# A minibinder for an Agenet domain-containing protein

The target was an Agenet domain-containing protein from Undibacterium.

Target sequence: MNFKKSAFRSSLAILALSLSTSAFAELCTVGRATQVLWKGDWYKATITEAAPDKCKITYVGYTADDDEWVGPERLKIKVLWKGDWYPGRVIKKEGTSYLIGYDGYTSDDNEIVPLSRIQVR

Starting binder: SEYYARLQREFEQYRREYEERKRRAAAAGASAEELEEMEDEFIDRAARFRIEMRRVLEEEEEEALAQ

Computed backbone of the complex, before any changes:
């Protein structure tokens, strides 16, 4: 029995690879202005590409030679909580969710949230 | 407390002023990037109000428990 019959499902395998480009790629809206943490400071940048776990960015005022791939922990984000947006940071990915902290609050307020509660800013 | 209530009024006034400024900028043709920058400023300022209001409530709760 030949299990390579999945060859005529190869478009599904390609689509599955596309679906494995995670919800994080939705944060990487190409063309979106954001800020990137670099050596302790925030720098304005534009998102130029998306990947499953990182965004490619170009720093404002610099050329593509200085482009970086950055994970969610280096992006300036806002977190939706009870109808309002709060400044925050991604600490790490937790499966399909994210551990985030709220700027100006302690680690006691850290929260695991789905991507739908996070946006770049 | 009177201080907490003042913070609430100041924050609500600031939010209303922000919404009006945002509406006027949009009507004047502000770009998406300009509106996003206004929102970023609002988010940071609102956070400062909310942090202070939380601190005041925590202090009042501590005082009530210590009496």

All structures and outcomes here came from a structural model, so they are plausible predictions that no experiment has checked.

## The binder's helices and the target's D84

Round 1 changed the binder's R50 to histidine, and the computed result was much weaker binding. From the second helix, R50 had lain against the target's D84 and Y86 and formed a salt bridge with D84. With H50, the binder could not be placed reliably. Histidine is shorter and mostly uncharged, so it probably could not stand in for arginine.

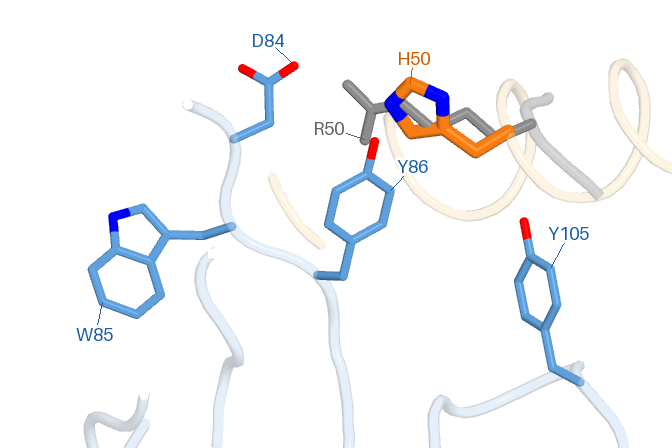
R50H near the target's D84, W85, Y86 and Y105, with the old side chain in gray, the new one in orange and target residues in blue. Here and below, any dashes link polar atoms that lie close in one sampled model; a bond that most other predictions lack is treated as absent in the text.

In round 2, with I51V, predicted affinity stayed about level with the baseline. The binder's I51 had rested on the target's G104 and Y105, and valine did the same, suggesting that the extra carbon mattered little. We stayed with the starting design.

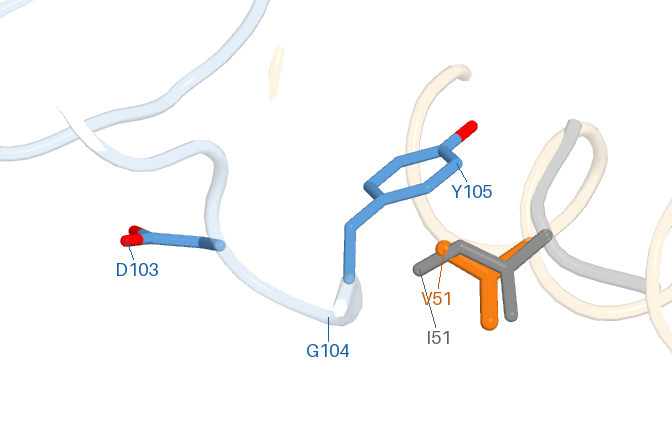
I51V beside the target's D103, G104 and Y105.

Round 3 combined E33D and D44A, and the modelled interface became far weaker. The binder's E33 had only grazed the target's A33, whereas its D44 had made a salt bridge with the target's R121. The variant had no dependable pose. Losing that charge pair was the likelier cause, though neither edit was tested alone.

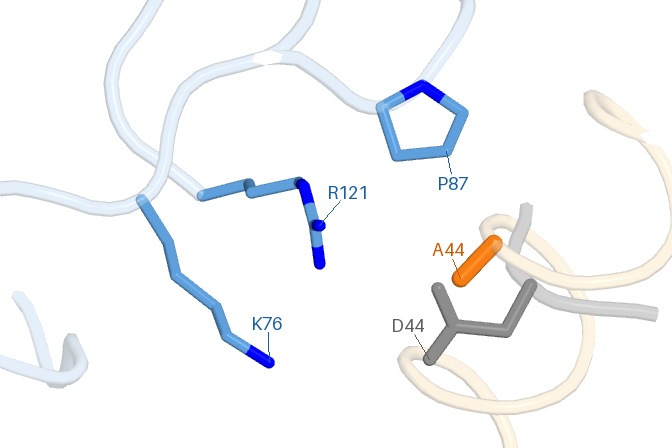
D44A near the target's K76, P87 and R121.

Round 4 brought R15K and A47G, which, according to the prediction, made the binder better at holding the target. On the first helix, K15 kept arginine's salt bridge with the target's D84 and also packed against it. On the second, G47 only brushed the target's Y86 and P87, where alanine had sat on P87.

Other contacts shifted too. The binder's F11 reached D84 as R50 let go of it, and E39 paired with the target's R32. The binder's D40 stopped packing on the target's R121 but gained a salt bridge to K76. Perhaps the smaller side chains let the helices settle differently. Both edits entered the baseline, with the credit undivided.

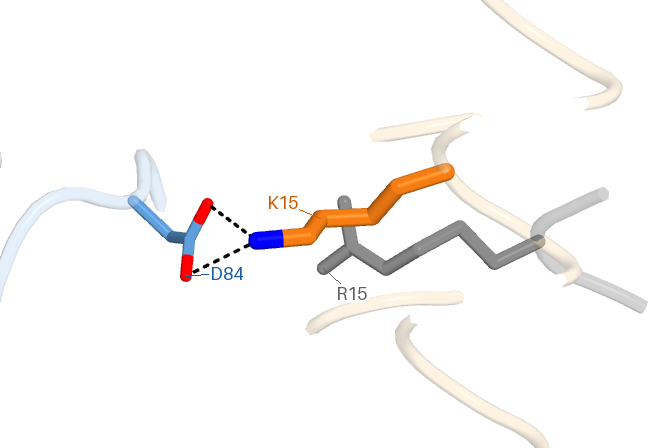
R15K beside the target's D84.

## The second helix along the target's loops

For round 5, D40E with I51V, the calculation gave much weaker binding. The binder's D40 had bridged to the target's K76 and R121, but E40 held only R121. The binder's E36 and E39 also lost contacts with the target's R32. Valine still lay on G104 and Y105 and had been harmless earlier, so I suspect the longer acid fitted poorly between the positive charges.

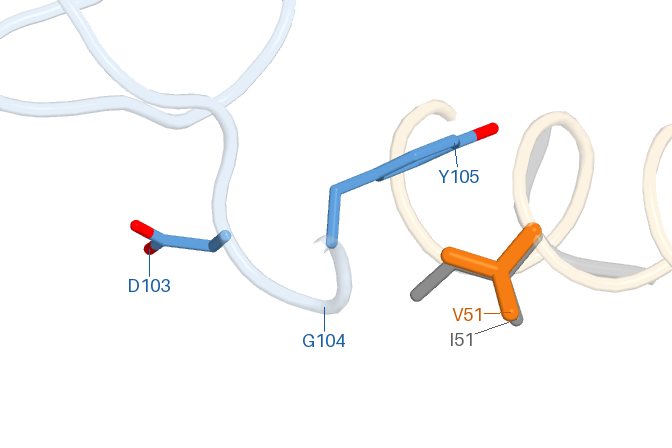
I51V near the target's D103, G104 and Y105.

In round 6, with A5E and I51E together, expected affinity fell steeply, and no convincing pose emerged. The binder's A5 had no lasting contact with the target, while I51 had covered G104 and Y105. Placing a charge against that glycine and aromatic ring, near the target's acidic D103, was plausibly the trouble, although A5E could not be excluded.

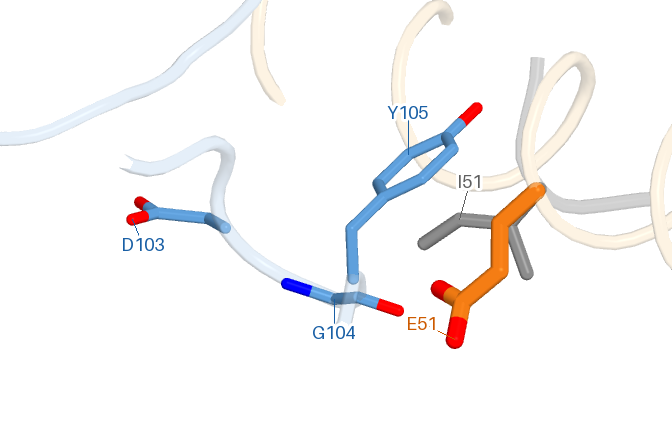
I51E facing the target's D103, G104 and Y105.

Under R54S, in round 7, the predicted interface became stronger. The binder's R54 had packed on the target's Y105 and made a salt bridge with D109. Serine gave up that bridge, yet stayed against Y105 and hydrogen-bonded to it, while the binder's I51 gained a backbone hydrogen bond with the same tyrosine. A small polar side chain seemingly let the helix fit this loop more closely. S54 joined the baseline.

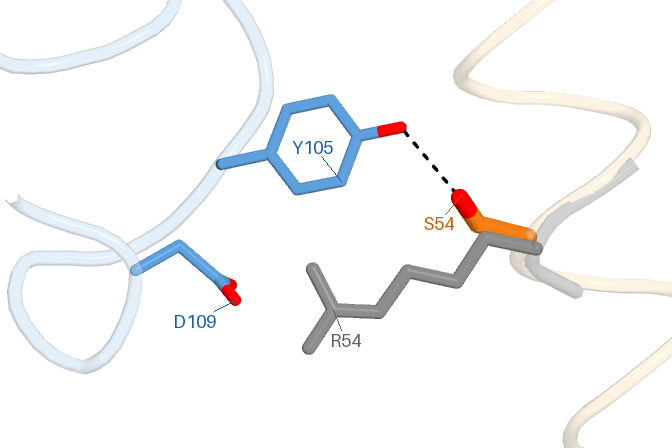
R54S with the target's Y105 and D109.

## The second helix across the target's strands

Round 8 tried I43L, and the model judged the binder far worse at holding the target. Leucine touched the same target residues as isoleucine: K78, W85, Y86, P87 and R121. Elsewhere, though, the binder's D40 lost a backbone hydrogen bond with R121, and S54 no longer packed on Y105. Moving the branch point may have nudged the whole helix, since the local contacts alone did not explain so large a drop.

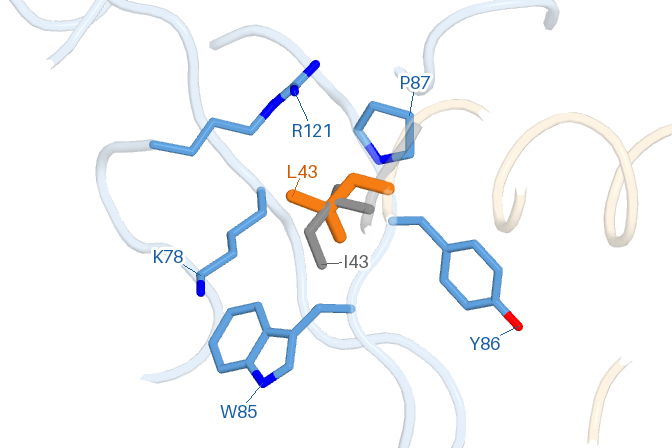
I43L among the target's K78, W85, Y86, P87 and R121.

Round 9, E39H, was computed to bind much more weakly. The binder's E39 had formed salt bridges with the target's R32 and K78, and with histidine the model found no trustworthy arrangement. A largely neutral ring presumably could not satisfy those positive side chains.

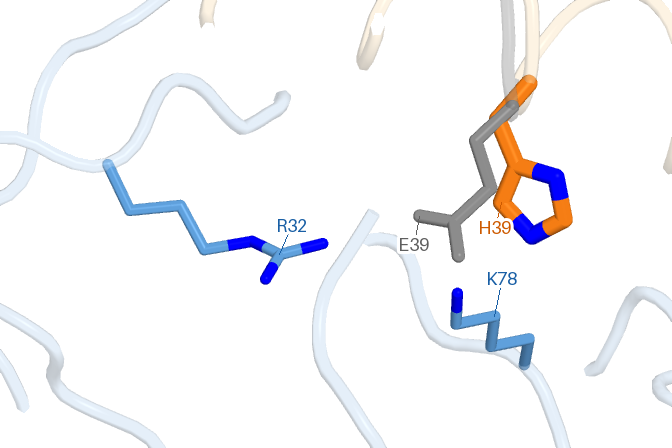
E39H near the target's R32 and K78.

For round 10's variant, D44T with I51W, predicted affinity dropped far below the baseline. T44 scarcely reached the target's R121, which aspartate had held by a salt bridge. W51 kept its packing and backbone hydrogen bond with Y105 but left G104. The binder's D40 also lost its backbone hydrogen bond with R121, and S54 its packing on Y105. The missing charge, the bulky ring or both could have been responsible.

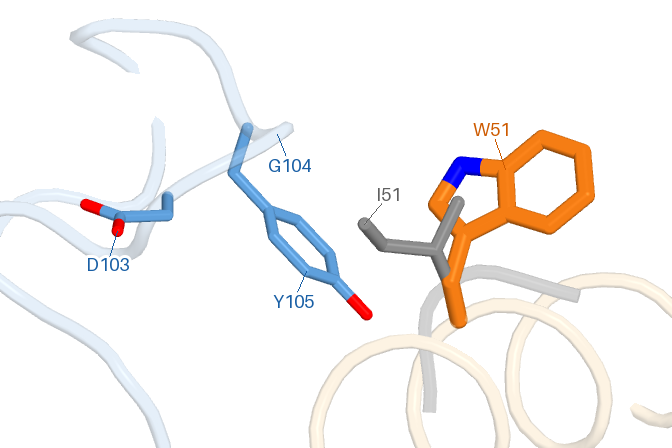
I51W beside the target's D103, G104 and Y105.

## The target's aromatic patch

Under F49Y and R50Y, in round 11, the modelled interface weakened greatly. Neither residue at binder position 49 kept steady contact with the target. R50, however, by now lay among the target's W81, Y86, Y102 and Y105, hydrogen-bonding to Y105. Aromatic rings suit arginine's flat, positive tip.

Y50 packed only on D84 and Y86, retaining just the backbone hydrogen bond with Y105. The binder's F11 and K15 both lost D84, and a new salt bridge from its D44 to the target's K76 evidently did not compensate. That pointed to R50Y without isolating it.

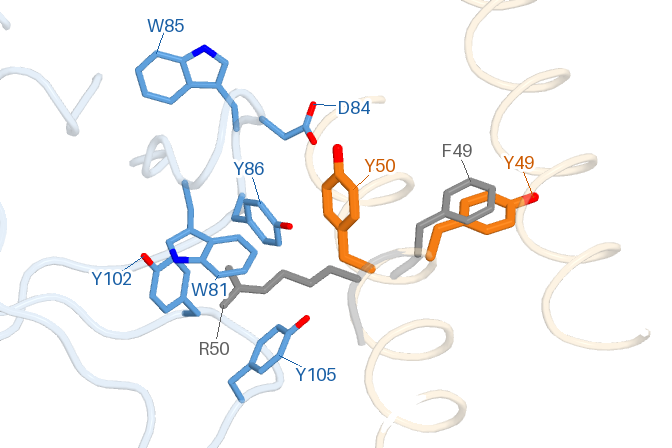
R50Y and F49Y with the target's W81, D84, W85, Y86, Y102 and Y105.

Round 12 returned to I51V, which by prediction left the binder about as good at holding the target. Valine still covered G104 and Y105. The backbone hydrogen bond with Y105 disappeared, apparently at little cost, and the baseline kept isoleucine.

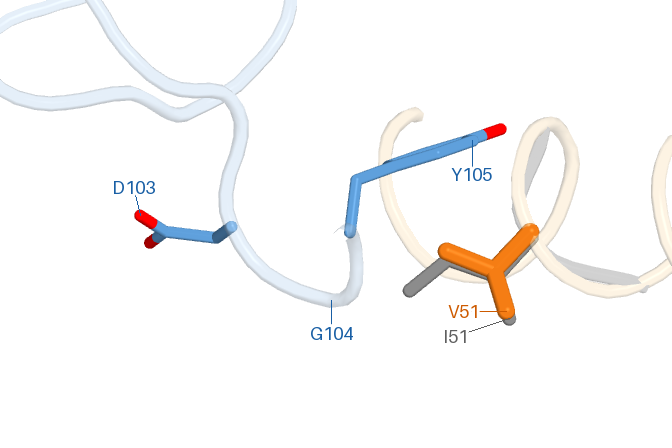
I51V against the target's D103, G104 and Y105.

## The strand around the target's T34

Round 13 introduced E36F, and the computed binding was tighter. The binder's E36 had leaned on the target's R32 and hydrogen-bonded to the backbone of A33. Phenylalanine instead spread over A33, T34, Q35 and R121. The binder's E33 gained a salt bridge with the target's K44, and its D40 a hydrogen bond to Q35, although E39 lost R32. The broad ring probably buried more of this strand than glutamate could. We carried F36 forward.

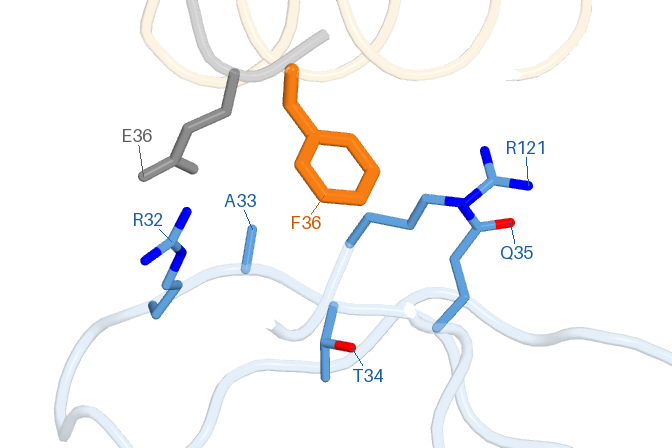
E36F with the target's R32, A33, T34, Q35 and R121.

## The target's Y105, Y86 and D84

With R50W, in round 14, expected affinity fell sharply. Tryptophan kept the target's W81 and Y86 and the backbone hydrogen bond with Y105, but lost the packing on Y102 and Y105 and the side-chain hydrogen bond. The binder's F11 came off Y86, K15 stopped packing on D84, and I51 lost its backbone hydrogen bond. A rigid, neutral ring seemed a poor substitute for arginine's reach and charge.

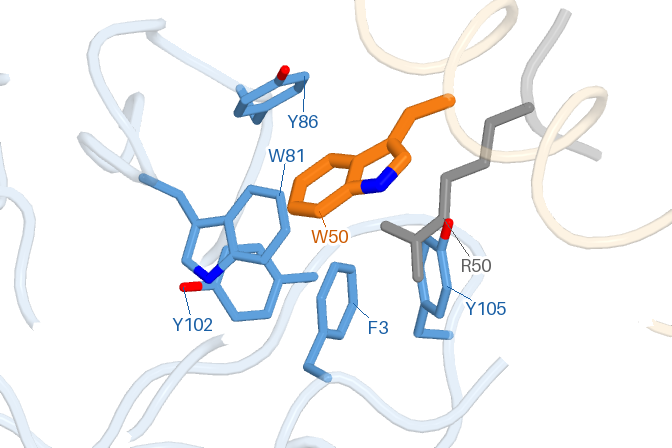
R50W with the target's F3, W81, Y86, Y102 and Y105.

Round 15 tested I51V on the current baseline, and the predicted interface was neither noticeably stronger nor weaker. This time valine preserved both the packing on the target's G104 and Y105 and the backbone hydrogen bond. Either branched side chain appeared adequate, and I51 remained.

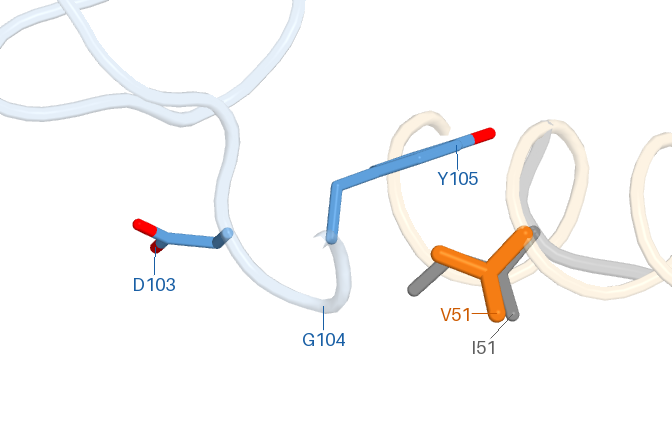
I51V alongside the target's D103, G104 and Y105.

In round 16, R50N made the binder worse at holding the target, according to the model. Asparagine retained the hydrogen bonding with the target's Y105 but packed only on Y86, leaving W81, Y102 and Y105 uncovered. Keeping that polar link may explain why it cost less than the ring substitutions, yet it was probably too short to fill the site.

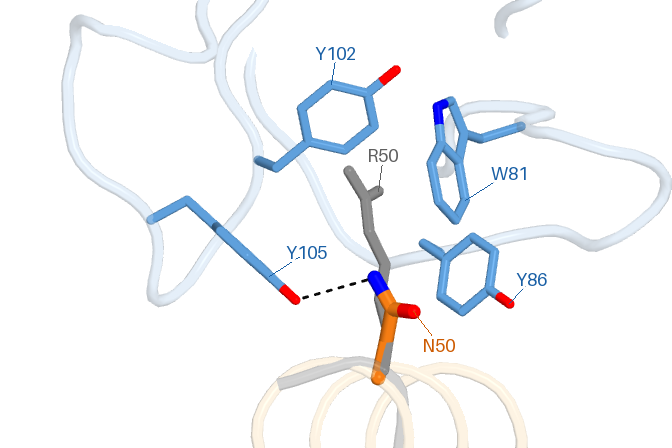
N50 replacing R50 near the target's W81, Y86, Y102 and Y105.

Round 17 was K15L, with much weaker binding computed. The binder's K15 had packed and formed a salt bridge with the target's D84, whereas leucine made no persistent contact. F11 lost D84 and Y86, and F36 lost Q35. The binder's R50 took over D84, but to no avail. Since arginine and lysine had both paired with D84, positive charge here likely helped anchor the first helix.

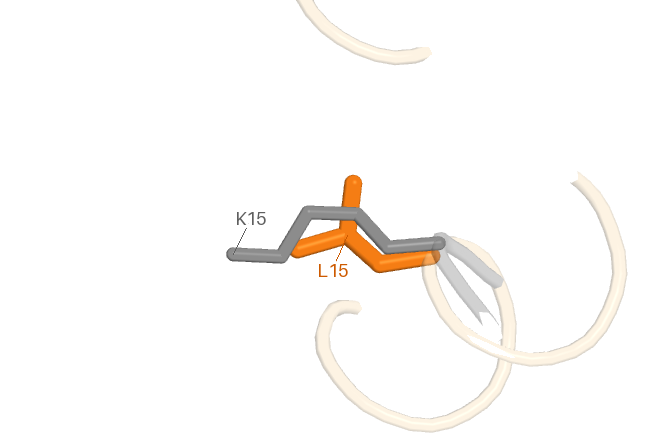
K15L, with the old binder laid onto the new pose and no target residue close enough to draw.

## What this target wants from a binder

The best design was the baseline from round 13, carrying R15K, E36F, A47G and R54S. It was predicted to bind far better than the start, with a confidently modelled interface.

Final binder: SEYYARLQREFEQYKREYEERKRRAAAAGASAEELFEMEDEFIDRAGRFRIEMSRVLEEEEEEALAQ

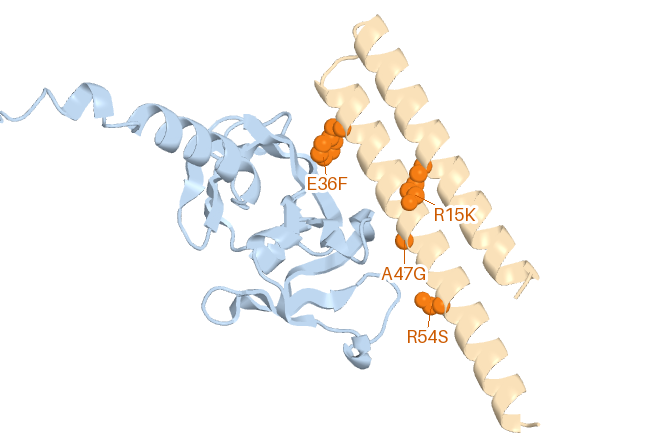
The final complex, with the target in pale blue, the binder in pale orange and side chains that differ from the start as orange spheres.

The predictions favored a second helix anchored by I43 on the target's W85, Y86 and P87, by R50 among its aromatic rings, and by F36 on its A33 to Q35 strand. They favored acids at binder positions 39, 40 and 44, facing the target's K78, K76 and R121. Beside the target's Y105, they preferred a small polar serine at 54 and accepted isoleucine or valine at 51. On the first helix, they favored a positive residue at 15 facing the target's D84, with F11 packed alongside. Lysine there helped in company with G47.

They argued against replacing R50, putting leucine at 15 or 43, or putting histidine at 39. On the less certain evidence of paired edits, they also disfavored lengthening D40, neutralizing D44, and placing an acid or a bulky ring at 51.